# Tuning a minibinder against a flavin reductase-like protein

The target was a flavin reductase-like domain-containing protein from Streptomycetaceae.

Target sequence: MTASTASAAQQTRLARSDGPHGPHGSALRAAFAQLPTGVTVVTTTTAAGPAGATASAVCSLSLEPPLVLLGIGARSQTLERILDSGRFLVNVLPVGASATASAFAAPGTSPEARFTSVPSVPHHPYEGLPALDEALAWVACSVHRTYPGGDHVIVIGHVDHCRHGEGQPLVRHAGRYRRLA

Starting binder sequence: MDFSYMDIPSLKELIRIYQGFLREEIEKSGGNPSKGQQEEIRRFKRIIRNAKAELRKKEREAARQ

Co-folded model of the target and the binder:
Amino acid sequence: MTASTASAAQQTRLARSDGPHGPHGSALRAAFAQLPTGVTVVTTTTAAGPAGATASAVCSLSLEPPLVLLGIGARSQTLERILDSGRFLVNVLPVGASATASAFAAPGTSPEARFTSVPSVPHHPYEGLPALDEALAWVACSVHRTYPGGDHVIVIGHVDHCRHGEGQPLVRHAGRYRRLA
Amino acid sequence: MDFSYMDIPSLKELIRIYQGFLREEIEKSGGNPSKGQQEEIRRFKRIIRNAKAELRKKEREAARQ
Repeated sequence: MTASTASAAQQTRLARSDGPHGPHGSALRAAFAQLPTGVTVVTTTTAAGPAGATASAVCSLSLEPPLVLLGIGARSQTLERILDSGRFLVNVLPVGASATASAFAAPGTSPEARFTSVPSVPHHPYEGLPALDEALAWVACSVHRTYPGGDHVIVIGHVDHCRHGEGQPLVRHAGRYRRLA
Repeated sequence: MDFSYMDIPSLKELIRIYQGFLREEIEKSGGNPSKGQQEEIRRFKRIIRNAKAELRKKEREAARQ
């Protein structure tokens, strides 16, 4: 009676765009694919080691107080690590970092294995958090509040420290990694 | 997983969500979970247990007012 949600969603995604109770997941994904986003990797560390996941549901939420909003899958092991540590780092990815974005988005990999995926991802500490060397910006946060959001969790982070470098951003649009211009 | 960041209504909703994930994972295994499926089942049980503990704590605190 209870078919796997992932299996049912896969079949529905391929078959139709709308149903009587709103759009199917594939229709929503296709519509939102038209919205270009930046690409980040959100990282943290615990006694179990570094953890990270690719995230596009990230935005500046407030300047006073300085807050960011992060949406992260409720099944994510990285979410578990973020809530355990109480801290996370937003790493904004540059153009040319699509392999890194893919590695940290790969299903079925442990949070630690993503750092040693092919190729290995160089990183160093920033404010005690794993900072990806190639990133354009690093936004270090303490978890402030969390809320459920369907199959995701909303994490509100207070920004404790941030910095940025130079470069062009990695963009996600129409299901592909792109450059800005 | 530190659930102190959530209020009582949010904790109740979160528990329901993870209970759903746990049921799905058990059904997917057909009673014969692989090593990886066993790890996920244990993880969801731990998340649910910890969230319920935090919910009980917050309900006790609310009852003392």

All structures and binding outcomes here were predicted by computer, and none was measured in an experiment.

## 1. Met6 to Gln

The Met6 to Gln variant was predicted to bind about as strongly as the starting binder, which remained the working design. In the binder's N-terminal loop, Met6 had rested against target Thr146 and Tyr147. Glutamine let go of Tyr147 but hydrogen-bonded to Thr146, while binder Leu14 reached target Pro148. These changes may have offset one another.

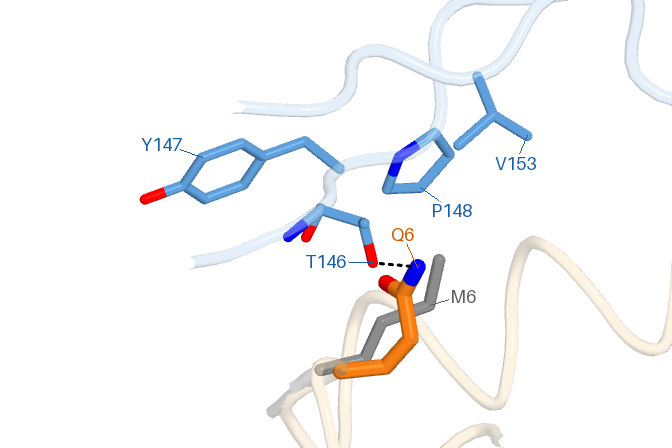
Met6 to Gln, with the old side chain in gray, the new one in orange, and target Thr146, Tyr147 and Pro148 in blue. Only one of the repeated predictions is pictured each time, with dashes for its possible hydrogen bonds; a bond that most other predictions lack is treated as absent in the text.

## 2. Ser10 to Tyr

With Ser10 changed to Tyr, predicted binding was far weaker than for the working design, and the mutation was dropped. Ser10, in the binder's first helix, had sat against target Pro148. The variant could not be placed on the target with confidence, so its contacts were unknown. Possibly the aromatic ring was too bulky for this spot.

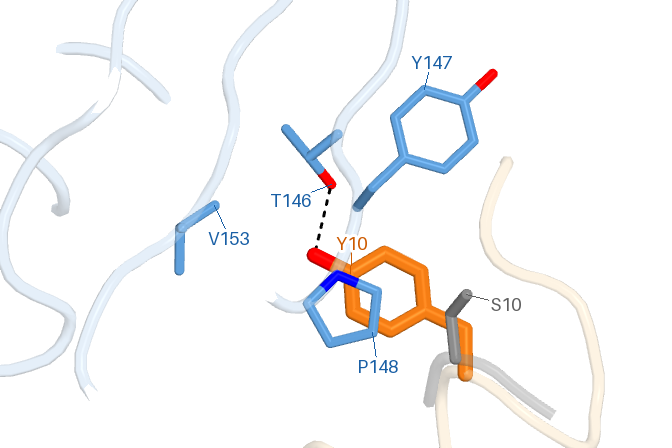
Ser10 to Tyr, with target Thr146, Tyr147 and Pro148.

## 3. Arg46 to His

The computed verdict on Arg46 to His was essentially unchanged binding, so arginine stayed. From the binder's second helix, Arg46 had formed a salt bridge with target Glu80. The shorter, mostly neutral histidine made no lasting contact, suggesting that the bridge contributed little.

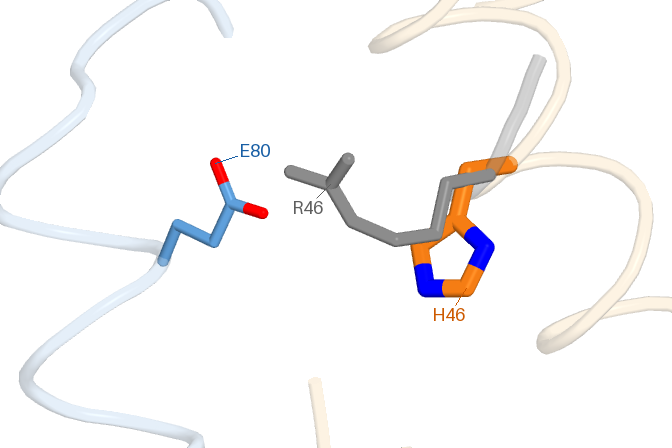
Arg46 to His, with target Glu80.

## 4. Arg46 to Gly

Introduced into the working design, Arg46 to Gly produced no net change in predicted binding and was not kept. Removing the side chain again eliminated the bridge to target Glu80. Binder Arg43 also paired with that glutamate, which may have made a second positive charge redundant.

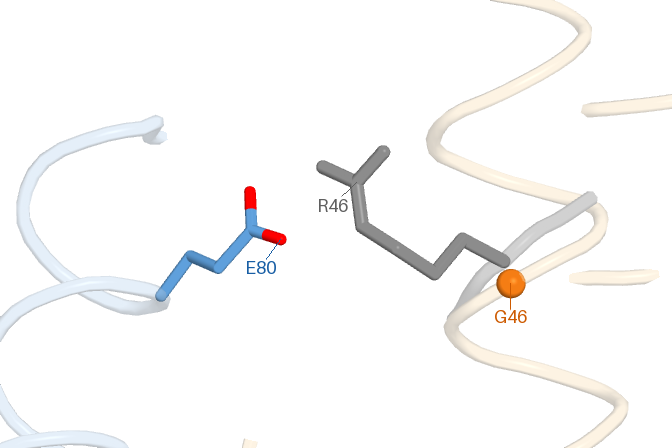
Arg46 to Gly, with target Glu80.

## 5. Asp2 to Asn

The Asp2 to Asn variant was expected to bind more avidly than the working design, and took its place. In the binder's N-terminal loop, Asp2 had shared a backbone-to-backbone hydrogen bond with target Leu83. Asparagine instead leaned on Leu83 and made a backbone hydrogen bond to target Asp84. Removing a negative charge near that acidic residue plausibly helped.

Elsewhere, binder Tyr5 gained contact with target Leu83 and binder Phe21 with target Asp151, while binder Arg43 lost its packing against target Glu80 but kept the salt bridge.

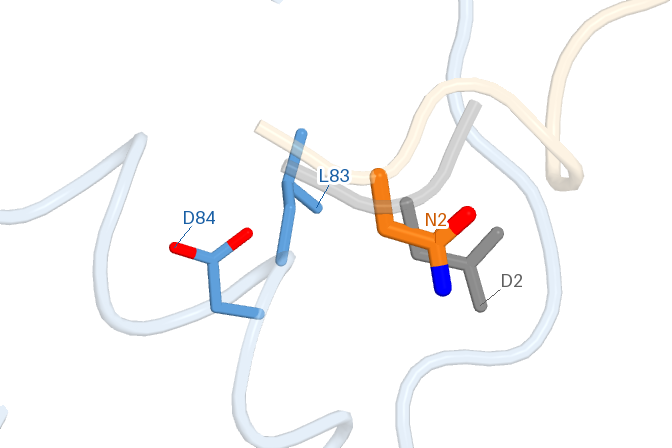
Asp2 to Asn, with target Leu83 and Asp84.

## 6. Asn2 to Met

Relative to the working design, Asn2 to Met made the modelled interaction weaker, so asparagine stayed. Methionine still touched target Leu83, but the backbone hydrogen bond to target Asp84 disappeared. Together with the previous round, this suggested that a neutral, polar side chain suited the position better than an acidic or a long hydrophobic one.

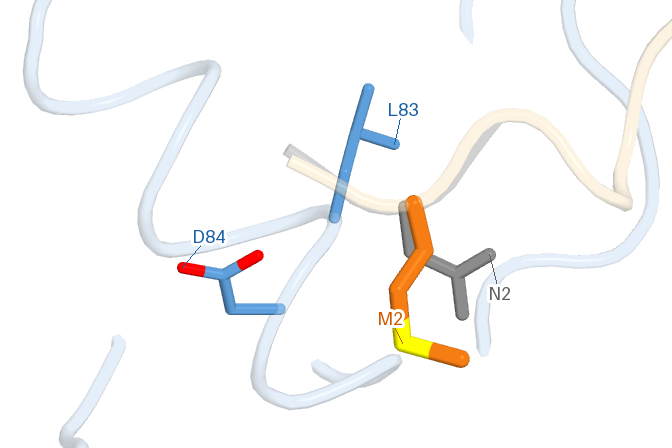
Asn2 to Met, with target Leu83 and Asp84.

## 7. Met6 to Glu

The Met6 to Glu variant was predicted to bind about as strongly as the working design and was set aside. Like glutamine, glutamate traded contact with target Tyr147 for a hydrogen bond to target Thr146, and binder Leu14 again met target Pro148. The position seemed to accept long side chains of quite different polarity.

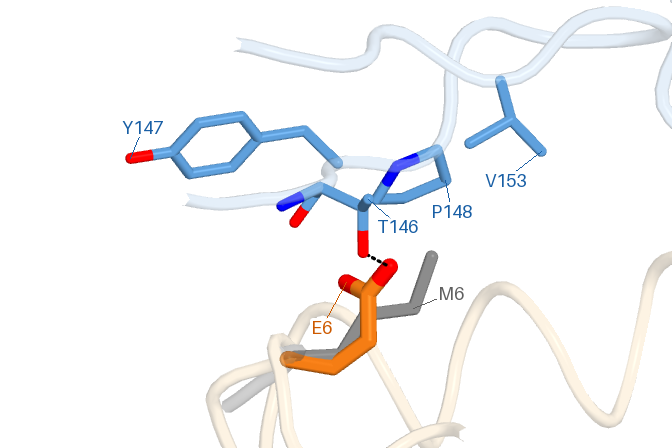
Met6 to Glu, with target Thr146, Tyr147 and Pro148.

## 8. Glu24 to Asp

With Glu24 changed to Asp, computed binding was about the same as for the working design, which kept glutamate. Glu24, in the binder's first helix, had formed a salt bridge with target Arg75. Aspartate, one carbon shorter, only grazed it, and binder Asn2 stopped resting on target Leu83. The bridge may have been dispensable because binder Glu25 also paired with Arg75.

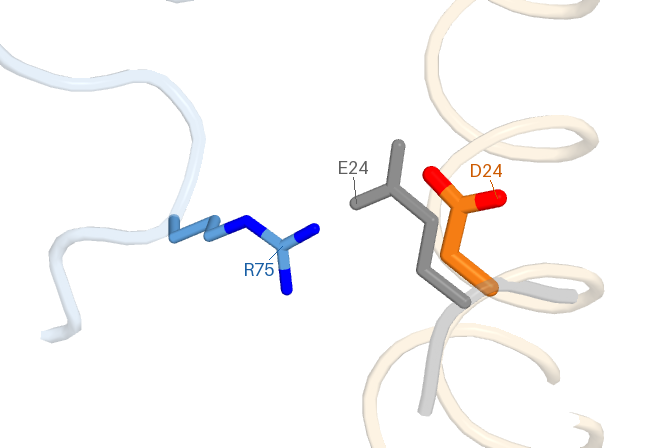
Glu24 to Asp, with target Arg75.

## 9. Tyr5 to Asn

For Tyr5 to Asn, the predicted verdict was unchanged binding, and tyrosine stayed. This binder loop residue had lain across target Leu83, Val143, Arg145 and Thr146. Asparagine left Leu83, followed the target strand from Val143 through His144 to Arg145, and hydrogen-bonded backbone to backbone with Thr146. That pairing may have compensated for lost packing, including that of binder Asn2 on target Leu83 and binder Phe21 on target Asp151.

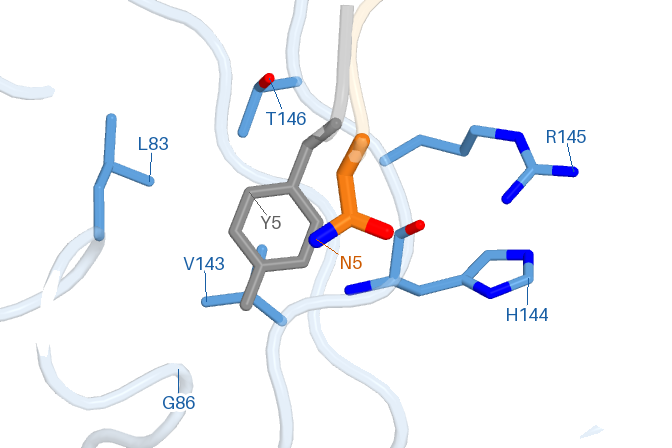
Tyr5 to Asn, with target Leu83 and Val143 through Thr146.

## 10. Tyr5 to His

Placed in the working design, Tyr5 to His produced no net change in modelled binding and was not adopted. Histidine made the same strand contacts as asparagine, plus a hydrogen bond to the backbone of target Val143. Both it and binder Asn2 lost their packing against target Leu83. An added hydrogen bond need not pay off, since polar groups give up water to form it.

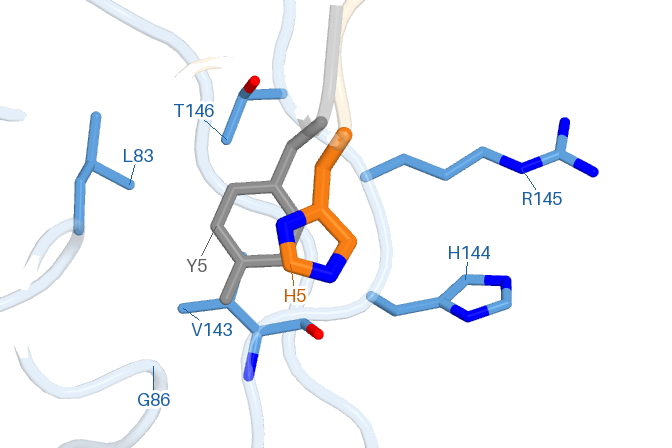
Tyr5 to His, with target Leu83 and Val143 through Thr146.

## 11. Arg43 to Ser

The Arg43 to Ser variant was expected to bind less avidly than the working design and was discarded. From the binder's second helix, Arg43 had engaged the target by hydrogen-bonding to the Arg75 backbone, touching Gln77 and forming a salt bridge with Glu80. Serine managed only a hydrogen bond to Glu80, and probably lacked the reach and charge to do more.

The binder's loop changed too: Tyr5 gained target His144, but Met1 lost target Leu79, and Asn2 lost target Leu83 and Asp84.

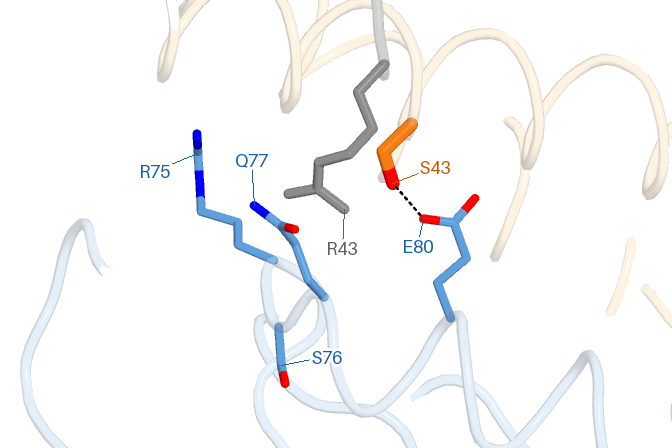
Arg43 to Ser, with target Arg75, Ser76, Gln77 and Glu80.

## 12. Tyr18 to Leu

Compared with the working design, Tyr18 to Leu made the predicted interaction far weaker, so tyrosine stayed. In the binder's first helix, Tyr18 had pressed against target Ala74 and hydrogen-bonded to its backbone. Leucine, shorter and without a hydroxyl, found no stable contact. The binder shifted on the target and its N-terminal contacts rearranged, suggesting that tyrosine had helped hold it in position.

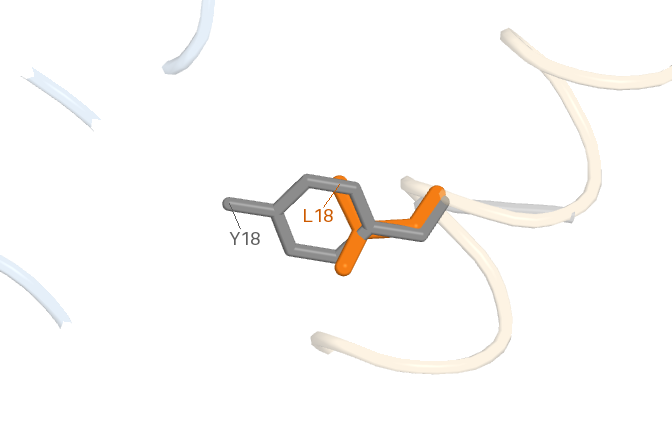
Tyr18 to Leu, with the old binder overlaid on the new pose and no target residue near enough to draw.

## 13. Phe44 to Leu

The Phe44 to Leu variant was predicted to bind more strongly and became the working design. Phe44, in the binder's second helix, had lain against target Arg75, which leucine hardly reached. Binder Glu40 now packed against Arg75 and formed a salt bridge with it, while binder Glu24 lost its own bridge. Binder Leu14 also met target Pro148. The smaller side chain may have let Arg75 settle beside a better-placed acidic partner.

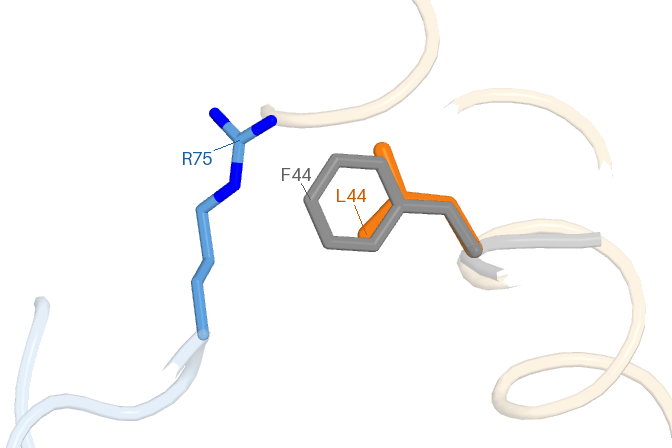
Phe44 to Leu, with target Arg75.

## 14. Leu14 to Ser

With Leu14 changed to Ser, modelled binding was stronger than for the working design, and the mutation was carried forward. Leucine, in the binder's first helix, had rested on target Pro148, whereas serine only brushed it. Binder Met1 and Asn2 lost backbone hydrogen bonds to target Asp84, and Asn2 gained a hydrogen bond to the backbone of target Leu83. These contacts did not readily explain the gain.

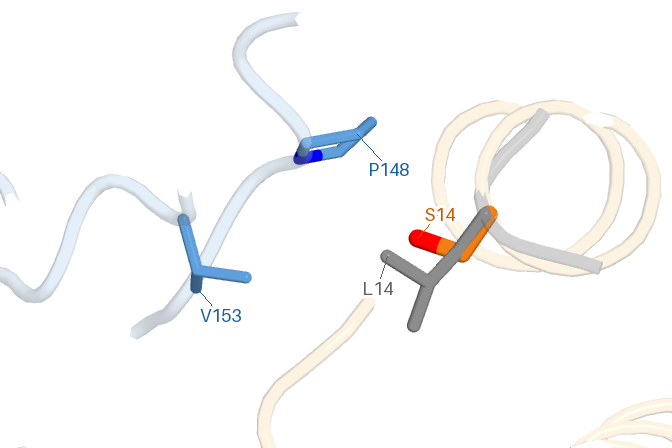
Leu14 to Ser, with target Pro148 and Val153.

## 15. Tyr5 to Phe

The computed verdict on Tyr5 to Phe was unchanged binding, so the working design stood. Phenylalanine preserved the packing against target Leu83, Val143, Arg145 and Thr146, along with the backbone pairing to Thr146. Elsewhere, binder Glu40 lost its packing on target Arg75. Tyrosine's hydroxyl appeared unnecessary here.

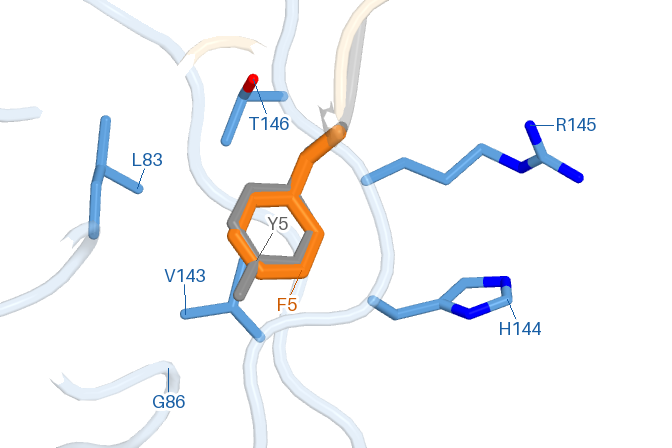
Tyr5 to Phe, with target Leu83 and Val143 through Thr146.

## 16. Tyr5 to Asn

Introduced into the updated working design, Tyr5 to Asn again produced no net change in predicted binding and was left out. Asparagine gave up packing on target Leu83 and Thr146 and picked up target His144, while binder Asn2 switched its hydrogen bonding from target Leu83 to Asp84. The backbone pairing with Thr146 survived. It requires no particular side chain, which may explain this position's tolerance.

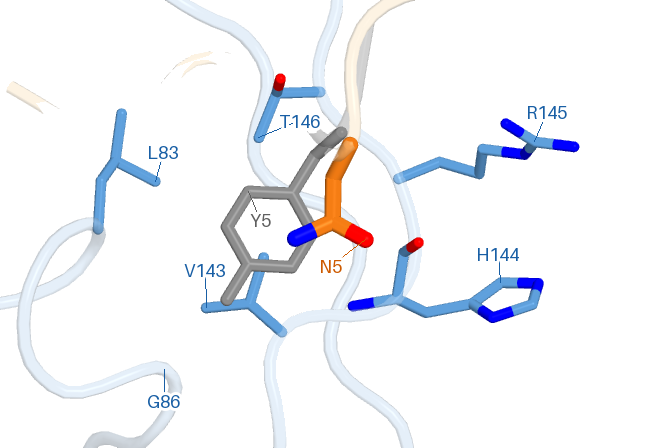
Tyr5 to Asn, with target Leu83 and Val143 through Thr146.

## 17. Ser10 to Asp

The Ser10 to Asp variant was expected to bind about as well as the working design, which kept serine. Aspartate still sat against target Pro148. Binder Asn2 regained its backbone hydrogen bond to target Asp84, while binder Arg43 came close to the like charge of target Arg75. Set beside the tyrosine result, this suggested that size mattered more than charge at position 10.

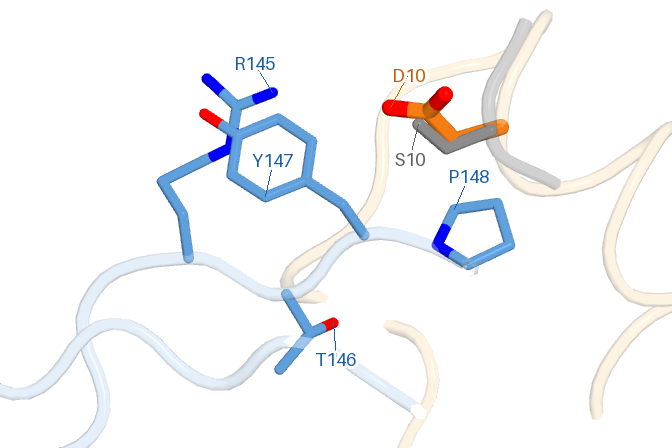
Ser10 to Asp, with target Arg145 through Pro148.

## The resulting design and the target's preferences

The best design combined Asp2 to Asn, Phe44 to Leu and Leu14 to Ser. It was predicted to bind far better than the starting binder, with a confidently modelled interface.

Final binder sequence: MNFSYMDIPSLKESIRIYQGFLREEIEKSGGNPSKGQQEEIRRLKRIIRNAKAELRKKEREAARQ

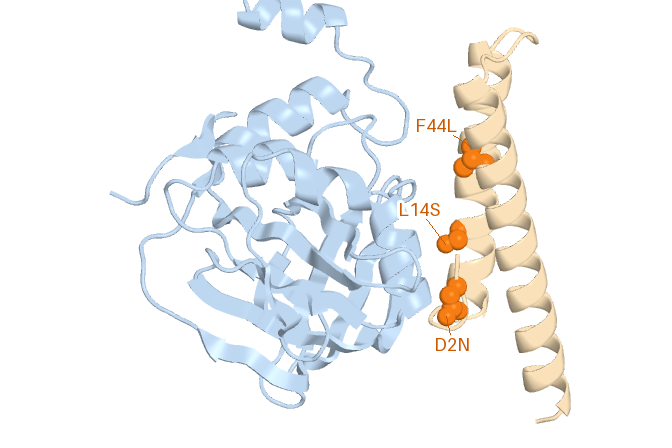
The final complex, with the target in pale blue, the binder in pale orange and the side chains that differ from the start as orange spheres.

The predictions favored two binder anchors: Tyr18, whose ring and hydroxyl reached target Ala74, and the long, positive Arg43, which linked target Glu80 with the backbone of target Arg75 and Ser76. Around Arg75, the binder supplied aromatic Phe21 and acidic Glu25 and Glu40. Binder Met1, Glu13 and Ile17 added packing, though none of these supporting residues was varied.

The predictions also favored neutral, polar asparagine at binder position 2, serine over leucine at 14, leucine over phenylalanine at 44, and a small residue at 10 against target Pro148. Binder positions 5 and 6 accepted varied side chains along the target strand, and the salt bridges from positions 24 and 46 seemed optional. The changes to avoid, by these predictions, were a bulky ring at 10, aspartate or methionine at 2, and shorter replacements for Tyr18 or Arg43.